# Designing a helical minibinder against a nucleotidyl transferase domain

A phenylalanine, flanked on its helix by a histidine and acidic residues, marks this site on a polymerase nucleotidyl transferase domain-containing protein from Aurantimonadaceae. A strand and a short helix lie alongside it.

Target sequence: MAAVTISERKTREAARRSQAAARVAARLQNFARDEGGRFVLFGSAARGTMSYKSDFDVLVDFPLEREHAAFAFLEDLCRSEGLDLDALTLRTMSEVFLHRNQADLRVLA

Starting binder, 90 residues: MEEVEEMRRKYEELMRDAEEMLEFIDKLIERGDEEEKEELVKAKEQLKVFLRRVEEKWKRYLETGSEEARDELLDLMRRVRKYMKRVLRQ

The predicted pose of the binder on its target:
Amino acid sequence: MAAVTISERKTREAARRSQAAARVAARLQNFARDEGGRFVLFGSAARGTMSYKSDFDVLVDFPLEREHAAFAFLEDLCRSEGLDLDALTLRTMSEVFLHRNQADLRVLA
Amino acid sequence: MEEVEEMRRKYEELMRDAEEMLEFIDKLIERGDEEEKEELVKAKEQLKVFLRRVEEKWKRYLETGSEEARDELLDLMRRVRKYMKRVLRQ
């Protein structure tokens, strides 16, 4: 019989997301190396401060001909690991956005 | 049938709202300074990337009718809605 509080459920979910994010990041690193592009984590995933409700924030940077496959790979991994993906294309990010976030970018390549 | 019709309504509403946002962004570009124009042009391009992917997932959903395709489409539409709200806050 489990007497799990709301606070304990939030802590468990935060840990699950963090562990899932680590597994996904490792797979993204390998894919990026093999396919000649990069994924860039940002936000709480990059900081290592994911909460029970944090998105998995990723910028996708691949040659145009591989971009669809990179998004599909990322989407499939996040779905299988139960992560809430927030994926954007790196080439559409402004210099202001990148500068504002530069301390919290984690390149996977 | 009811599910497909509801999904179609959601899809069409998103595409309509996104087209309205693209038009709104164009007007903001006309009156923005150089730094603001860059932000807006980039936002417009990102929204277009999203919309192409939404159309692709919509077609896959119609072709397969699968729960997986439905869930992927819903997730992408949620991400697009979140993005559009982010753009409006600027």
């Amino acid at each position: 019989m489990a007497a799990v509080t709301i606070s304990e459920r939030k802590t468990r979910e935060a840990a699950r997301r963090s562990q899932a994010a680590a597994r996904v990041a490792a797979r993204l690193q390998n894919f990026a190396r093999d396919e000649g592009g990069r994924f860039v984590l940002f936000g709480s995933a990059a900081r290592g401060t994911m909460s029970y409700k944090s998105d998995f924030d990723v910028l996708v940077d691949f040659p145009l001909e591989r971009e669809h496959a990179a998004f599909a790979f990322l989407e499939d991994l996040c779905r299988s690991e139960g992560l809430d993906l927030d994926a954007l294309t790196l080439r559409t990010m402004s210099e202001v956005f990148l500068h504002r976030n530069q301390a919290d970018l984690r390149v996977l390549a | 049938m009811e599910e497909v019709e509801e999904m179609r309504r959601k899809y069409e509403e998103l595409m309509r709202d996104a087209e309205e946002m693209l038009e709104f962004i164009d007007k903001l570009i006309e009156r923005g300074d150089e730094e603001e124009k860059e932000e807006l042009v980039k936002a417009k391009e990102q929204l277009k990337v999203f919309l192409r992917r939404v159309e692709e997932k919509w077609k896959r959903y119609l072709e397969t009718g699968s729960e997986e395709a439905r869930d992927e489409l819903l997730d992408l539409m949620r991400r697009v809605r979140k993005y559009m709200k982010r753009v409006l806050r600027q």

All structures and outcomes here are model predictions, untested by experiment. Each mutant is compared with the parent, the best design so far. Residues belong to the binder unless marked as the target's.

## Mutant 1

Problem: What is the predicted binding outcome of Glu39 to Gly with Gln46 to Lys, both in helix 2?

Solution: A large reduction, and the model cannot place the mutant reliably. In the parent, Glu39 hydrogen-bonds to target Ser94, while Gln46 rests against target Leu88 and hydrogen-bonds to target Thr89 and Thr92. Glycine has no side chain and lysine cannot accept hydrogen bonds, so either mutation could be responsible.

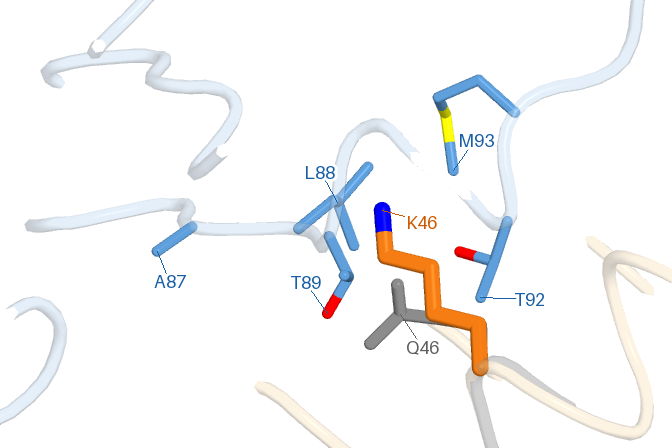
Gln46 to Lys, overlaid on the parent's pose near target Leu88, Thr89 and Thr92, with the old side chain gray, the new one orange and target residues blue. Only one of the repeated predictions is pictured each time, with dashes for its possible hydrogen bonds; only those that persist from model to model count as bonds in the text.

## Mutant 2

Problem: Is binding predicted to be tighter or looser after Arg53 to Lys in helix 2?

Solution: Much looser, with no dependable pose. Arg53 hydrogen-bonds to target His68, lies against target Phe71 and forms a salt bridge with target Glu75. Lysine keeps the charge, so the site probably needs arginine's broad, flat guanidinium group to engage these partners together.

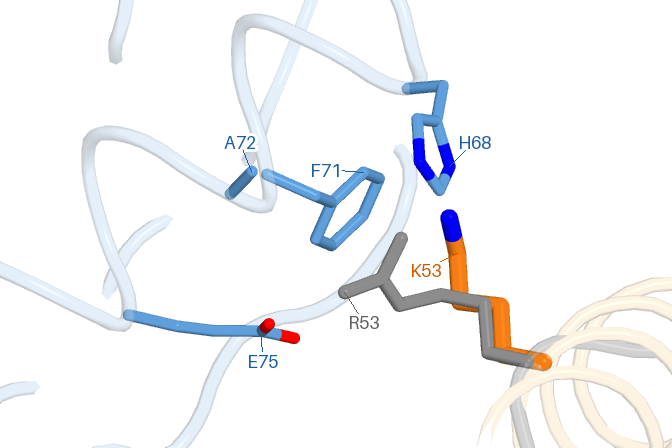
Arg53 to Lys beside target His68, Phe71 and Glu75.

## Mutant 3

Problem: Do the predictions suggest prioritizing Glu45 to Ala and Arg52 to Asn in helix 2, with Ala69 to Gly in helix 3?

Solution: No particular reason; predicted binding is about unchanged. Ala45 settles against target Thr92, which the glutamate only grazes. Asn52 removes a positive charge near target Arg91 but finds no partner, and position 69 stays clear of the target. The parent stands.

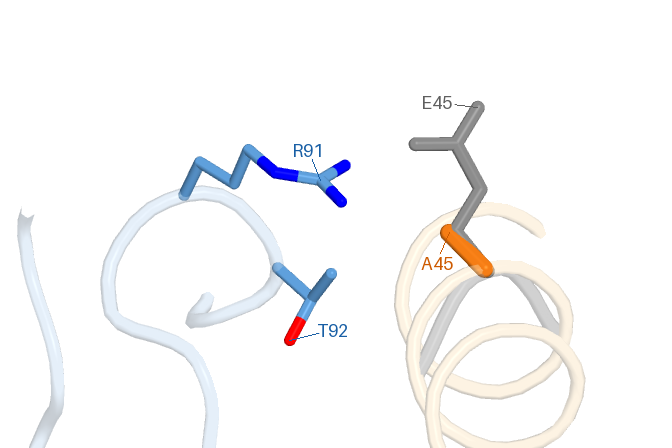
Glu45 to Ala near target Arg91 and Thr92.

## Mutant 4

Problem: What happens to computed binding with Gly32 to Ala in a loop and Glu72 to Ala in helix 3?

Solution: It improves, and this mutant becomes the parent. Glu72 sits near the similarly charged target Asp76, whereas Ala72 only brushes target Arg79. Relieved repulsion may outweigh the loss of Glu68's salt bridge to target Arg79. Position 32 makes no lasting contact, but its share cannot be separated.

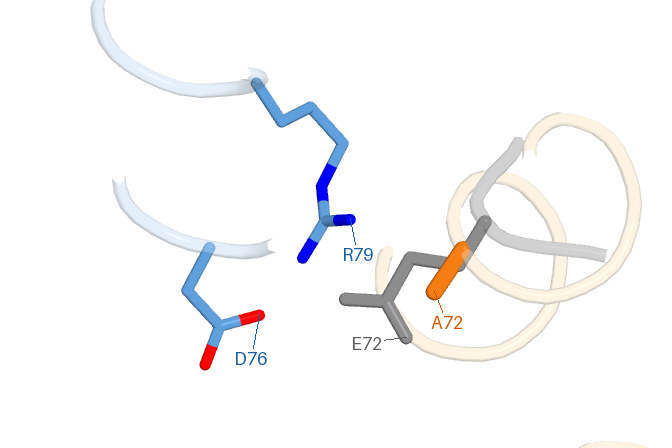
Glu72 to Ala near target Asp76 and Arg79.

## Mutant 5

Problem: Does the model expect tighter or looser binding after Arg79 to Tyr in helix 3?

Solution: Far looser. The arginine pairs with target Glu75, touches target Leu85 and hydrogen-bonds to the backbone of target Ala87. Tyrosine instead leans on and hydrogen-bonds to target Asp86, and the pose shifts. A neutral ring apparently cannot replace this charged link between the target's helix and strand.

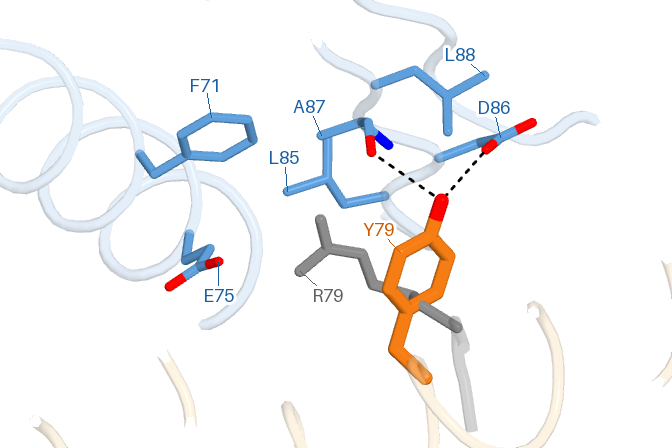
Arg79 to Tyr among target Glu75, Leu85, Asp86 and Ala87.

## Mutant 6

Problem: Should I prioritize Arg53 to Lys and Glu56 to Phe in helix 2, plus Ala72 to Ile in helix 3?

Solution: No; predicted binding falls sharply, and the placement is uncertain. The mutations remove Arg53's guanidinium and Glu56's hydrogen bond to target His68, and add bulk near target Arg79. Lys53 alone does comparable damage in mutant 2, so little can be learned about the other two.

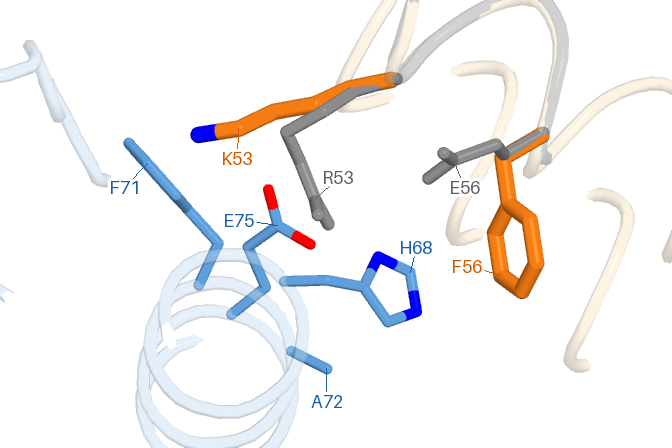
Arg53 to Lys and Glu56 to Phe, overlaid on the parent's pose by target His68, Phe71 and Glu75.

## Mutant 7

Problem: What is the modelled binding outcome of Gln46 to Thr in helix 2?

Solution: A steep reduction, leaving no trustworthy pose. Glutamine's amide reaches the backbone and side chain of target Thr89, as well as target Thr92. Threonine is polar too, but probably too short to rebuild that network.

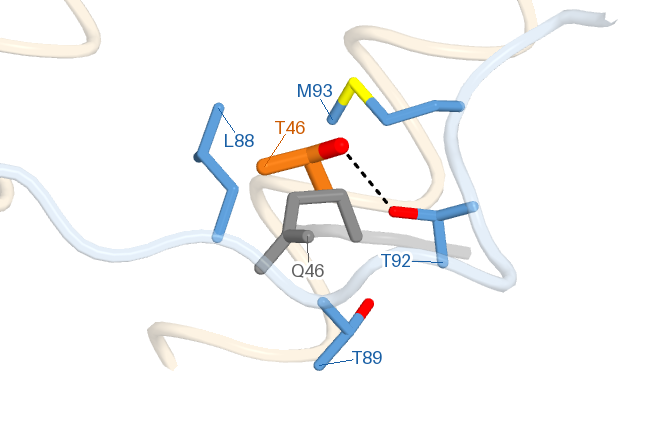
Gln46 to Thr beside target Leu88, Thr89 and Thr92.

## Mutant 8

Problem: Is binding expected to tighten or loosen after Lys57 to Arg in helix 2?

Solution: It tightens in the model, and Arg57 is carried forward. Lysine pairs with target Glu75, while arginine also reaches target Asp76, plausibly through its wider charged group. Nearby, Val49 now meets target Phe71, and Arg53 nestles against target His68 and Ala72.

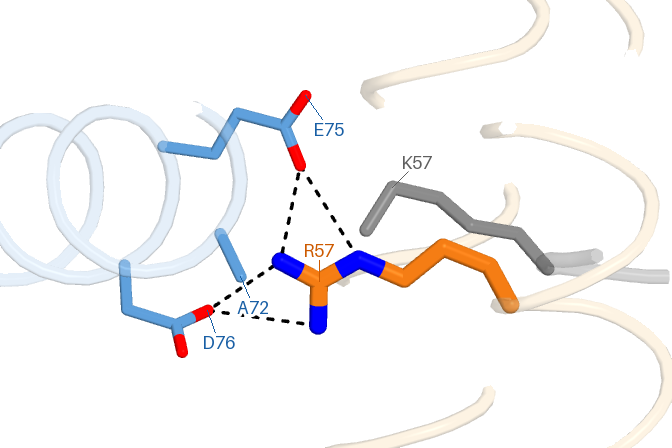
Lys57 to Arg facing target Glu75 and Asp76.

## Mutant 9

Problem: Is Lys42 to Tyr in helix 2, with Asp75 to Arg and Arg86 to Phe in helix 3, worth prioritizing?

Solution: No; predicted binding drops heavily, and the binder docks differently. Tyr42 keeps the hydrogen bond to the backbone of target Arg91 but loses target Met93. Arg75 gains salt bridges to target Glu75 and Asp76 while approaching the positive target Arg79. Phe86 trades a salt bridge with target Asp86 for nonpolar contacts with target Leu88, Met93 and Phe97. New contacts in a different pose need not help, and no single cause is isolated.

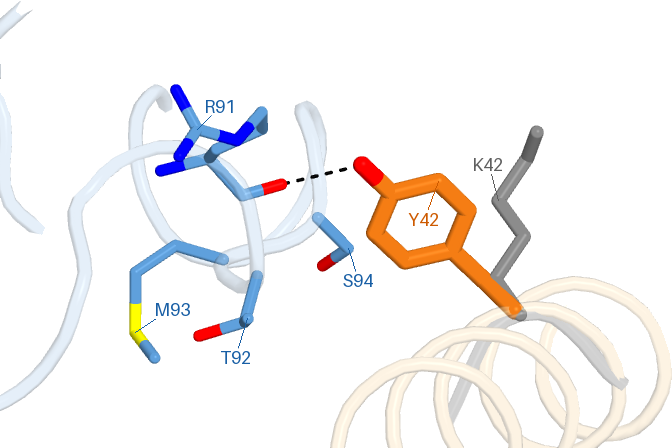
Lys42 to Tyr near target Arg91, Thr92, Met93 and Ser94, with the parent overlaid on the new pose.

## Mutant 10

Problem: How does predicted binding respond to Arg52 to Ser and Arg57 to Ile, both in helix 2?

Solution: It falls greatly. Ile57 cannot form the salt bridges to target Glu75 and Asp76, and Arg53 loses touch with target Ala72. Ser52 gives up only a glancing contact with target His68. Since mutant 3 tolerates losing Arg52, position 57 is the likelier cause.

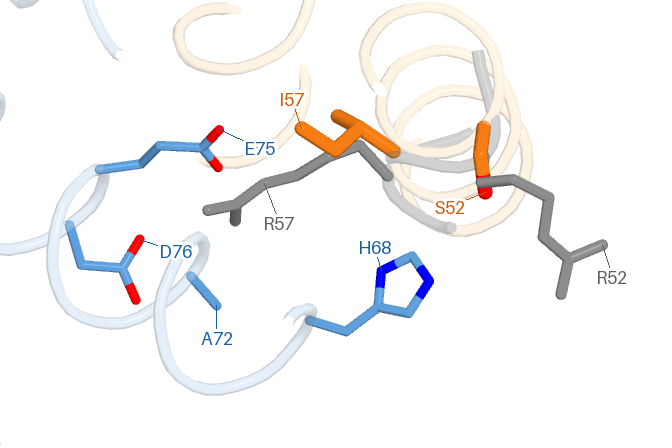
Arg57 to Ile and Arg52 to Ser near target His68, Glu75 and Asp76.

## Mutant 11

Problem: Is computed binding tighter or looser after Gln46 to Thr and Arg53 to Tyr in helix 2, with Ala72 to Met in helix 3?

Solution: Much looser, and the model settles on no convincing pose. Thr46 is already damaging alone, and Tyr53 cannot form a salt bridge with target Glu75. Any effect of methionine near target Arg79 is masked.

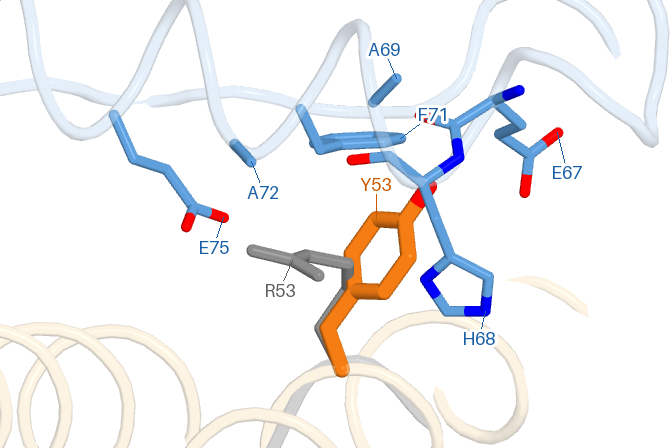
Arg53 to Tyr, overlaid on the parent's pose among target His68, Phe71, Ala72 and Glu75.

## Mutant 12

Problem: Should I prioritize Asp71 to Gln in helix 3?

Solution: No particular reason; predicted binding holds steady, and the parent stays. Both side chains merely skim target Arg79, so the charge here seems unimportant. Arg57 also comes near target Arg79, with no evident net cost.

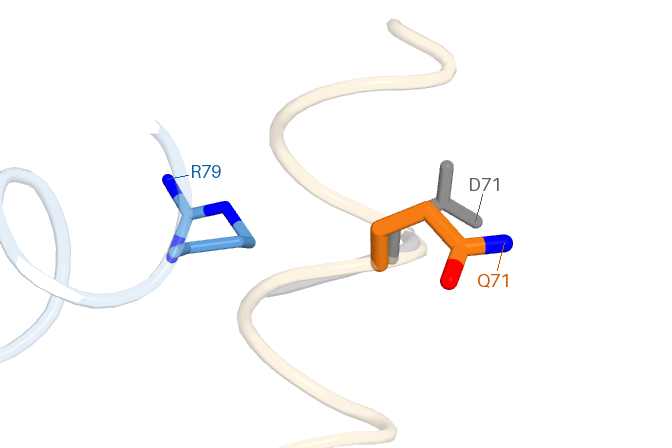
Asp71 to Gln near target Arg79.

## Mutant 13

Problem: What binding outcome does the model give for Lys42 to Leu and Gln46 to Asn in helix 2?

Solution: A reduction. Leu42 still touches target Thr92 and Ser94, but loses target Met93 and the hydrogen bond to the backbone of target Arg91. Asn46, an amide one carbon shorter than glutamine, keeps only the hydrogen bond to target Thr92. Both losses may contribute.

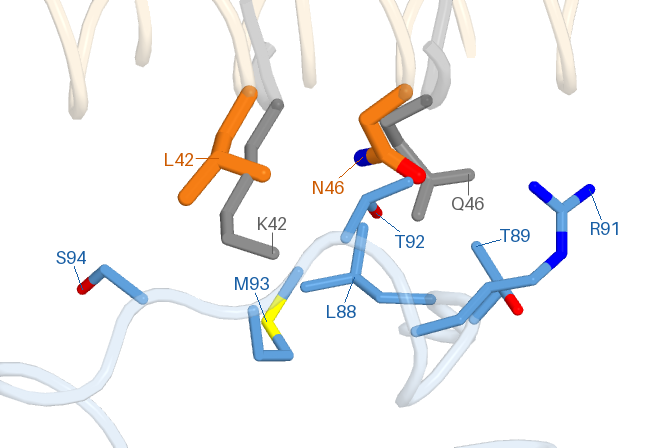
Gln46 to Asn and Lys42 to Leu along target Leu88, Thr89, Arg91 and Thr92.

## Mutant 14

Problem: Is predicted binding tighter or looser after Glu2 to Pro, Phe50 to Asn and Glu68 to Gln, in helices 1, 2 and 3 respectively?

Solution: Neither, really, so the parent remains. Asn50 abandons the contact with target Leu88, position 68 still grazes target Arg79, and position 2 has no partner. Gln46 and Arg53 lose some contact, while Glu38 and Glu39 engage target Ser94, perhaps compensating.

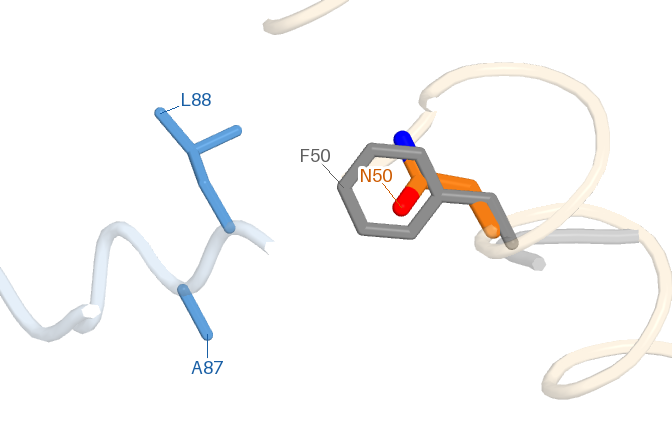
Phe50 to Asn beside target Ala87 and Leu88.

## Mutant 15

Problem: Would the predictions have me prioritize Gln46 to Val, Val49 to Met and Arg53 to Asp, all in helix 2?

Solution: No; expected binding plunges, and no reliable pose emerges. Valine has no amide for target Thr89 and Thr92, and aspartate would bring a negative charge toward target Glu75. Either could suffice, leaving methionine's fit against target Phe71 unresolved.

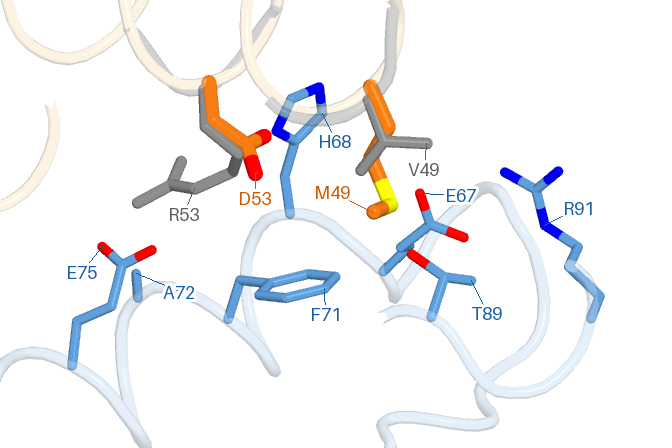
Arg53 to Asp and Val49 to Met, overlaid on the parent's pose near target His68, Phe71 and Glu75.

## Mutant 16

Problem: What is the predicted binding outcome of Glu56 to Leu and Lys59 to Gln in helix 2, with Met77 to Val in helix 3?

Solution: An improvement, and all three pass into the new parent. Glu56 has no stable partner by this stage, whereas Leu56 rests against target His68. Covering that ring with a nonpolar side chain may explain the gain. Positions 59 and 77 make no lasting target contact, but could act through the fold.

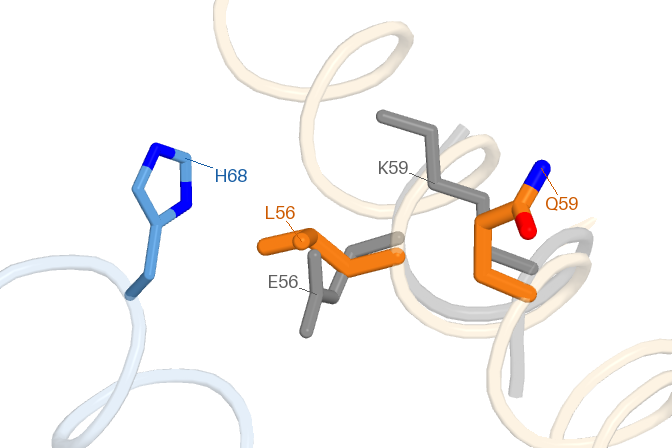
Glu56 to Leu and Lys59 to Gln, with target His68.

## Mutant 17

Problem: Does modelled binding get tighter or looser after Glu34 to Gly in helix 2?

Solution: Neither, really. Position 34 makes no steady contact with either side chain, and the parent is kept.

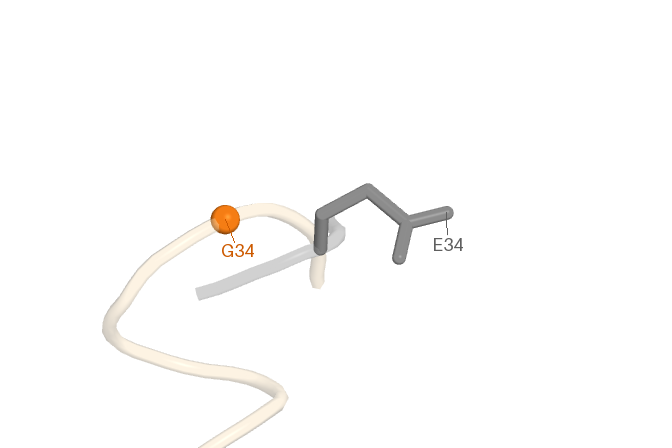
Glu34 to Gly, with no target residue close enough to draw.

## What the target asks of a binder

The best design is mutant 16, carrying Ala32, Leu56, Arg57, Gln59, Ala72 and Val77. Its predicted binding is far better than the start's, and its interface is modelled with confidence.

Final sequence: MEEVEEMRRKYEELMRDAEEMLEFIDKLIERADEEEKEELVKAKEQLKVFLRRVELRWQRYLETGSEEARDALLDLVRRVRKYMKRVLRQ

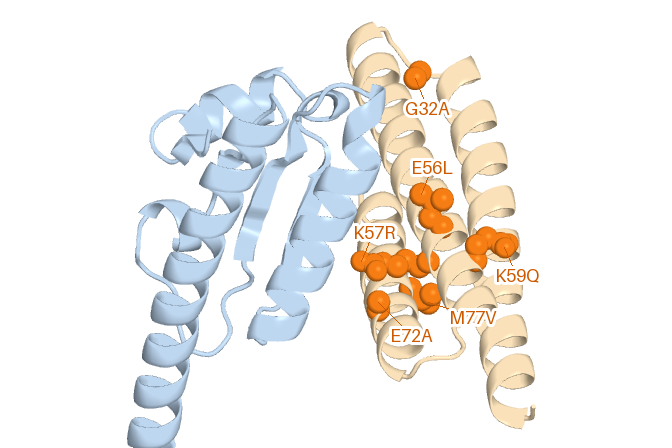
The final complex, with the target pale blue, the binder pale orange and side chains that differ from the start as orange spheres.

The predictions favor glutamine at 46, long enough to hydrogen-bond with target Thr89 and Thr92, and arginines at 53, 57 and 79 around target Glu75. Arg53 also lies against target His68 and Phe71, and Arg57 extends to target Asp76. With less certainty, they favor leucine at 56 over target His68, alanine at 72 and lysine at 42 for the backbone of target Arg91.

Val49 and Tyr83 add nonpolar contacts with target Phe71 and Leu88, while Lys82 and Arg86 pair with target Asp55 and Asp86, though none is tested alone. Positions 34, 45, 50, 52 and 71 appear more forgiving.

The predictions argue against shortening Gln46, removing positive charge from 57 or 79, replacing Arg53 even with lysine, and probably against an acid at 72 facing target Asp76.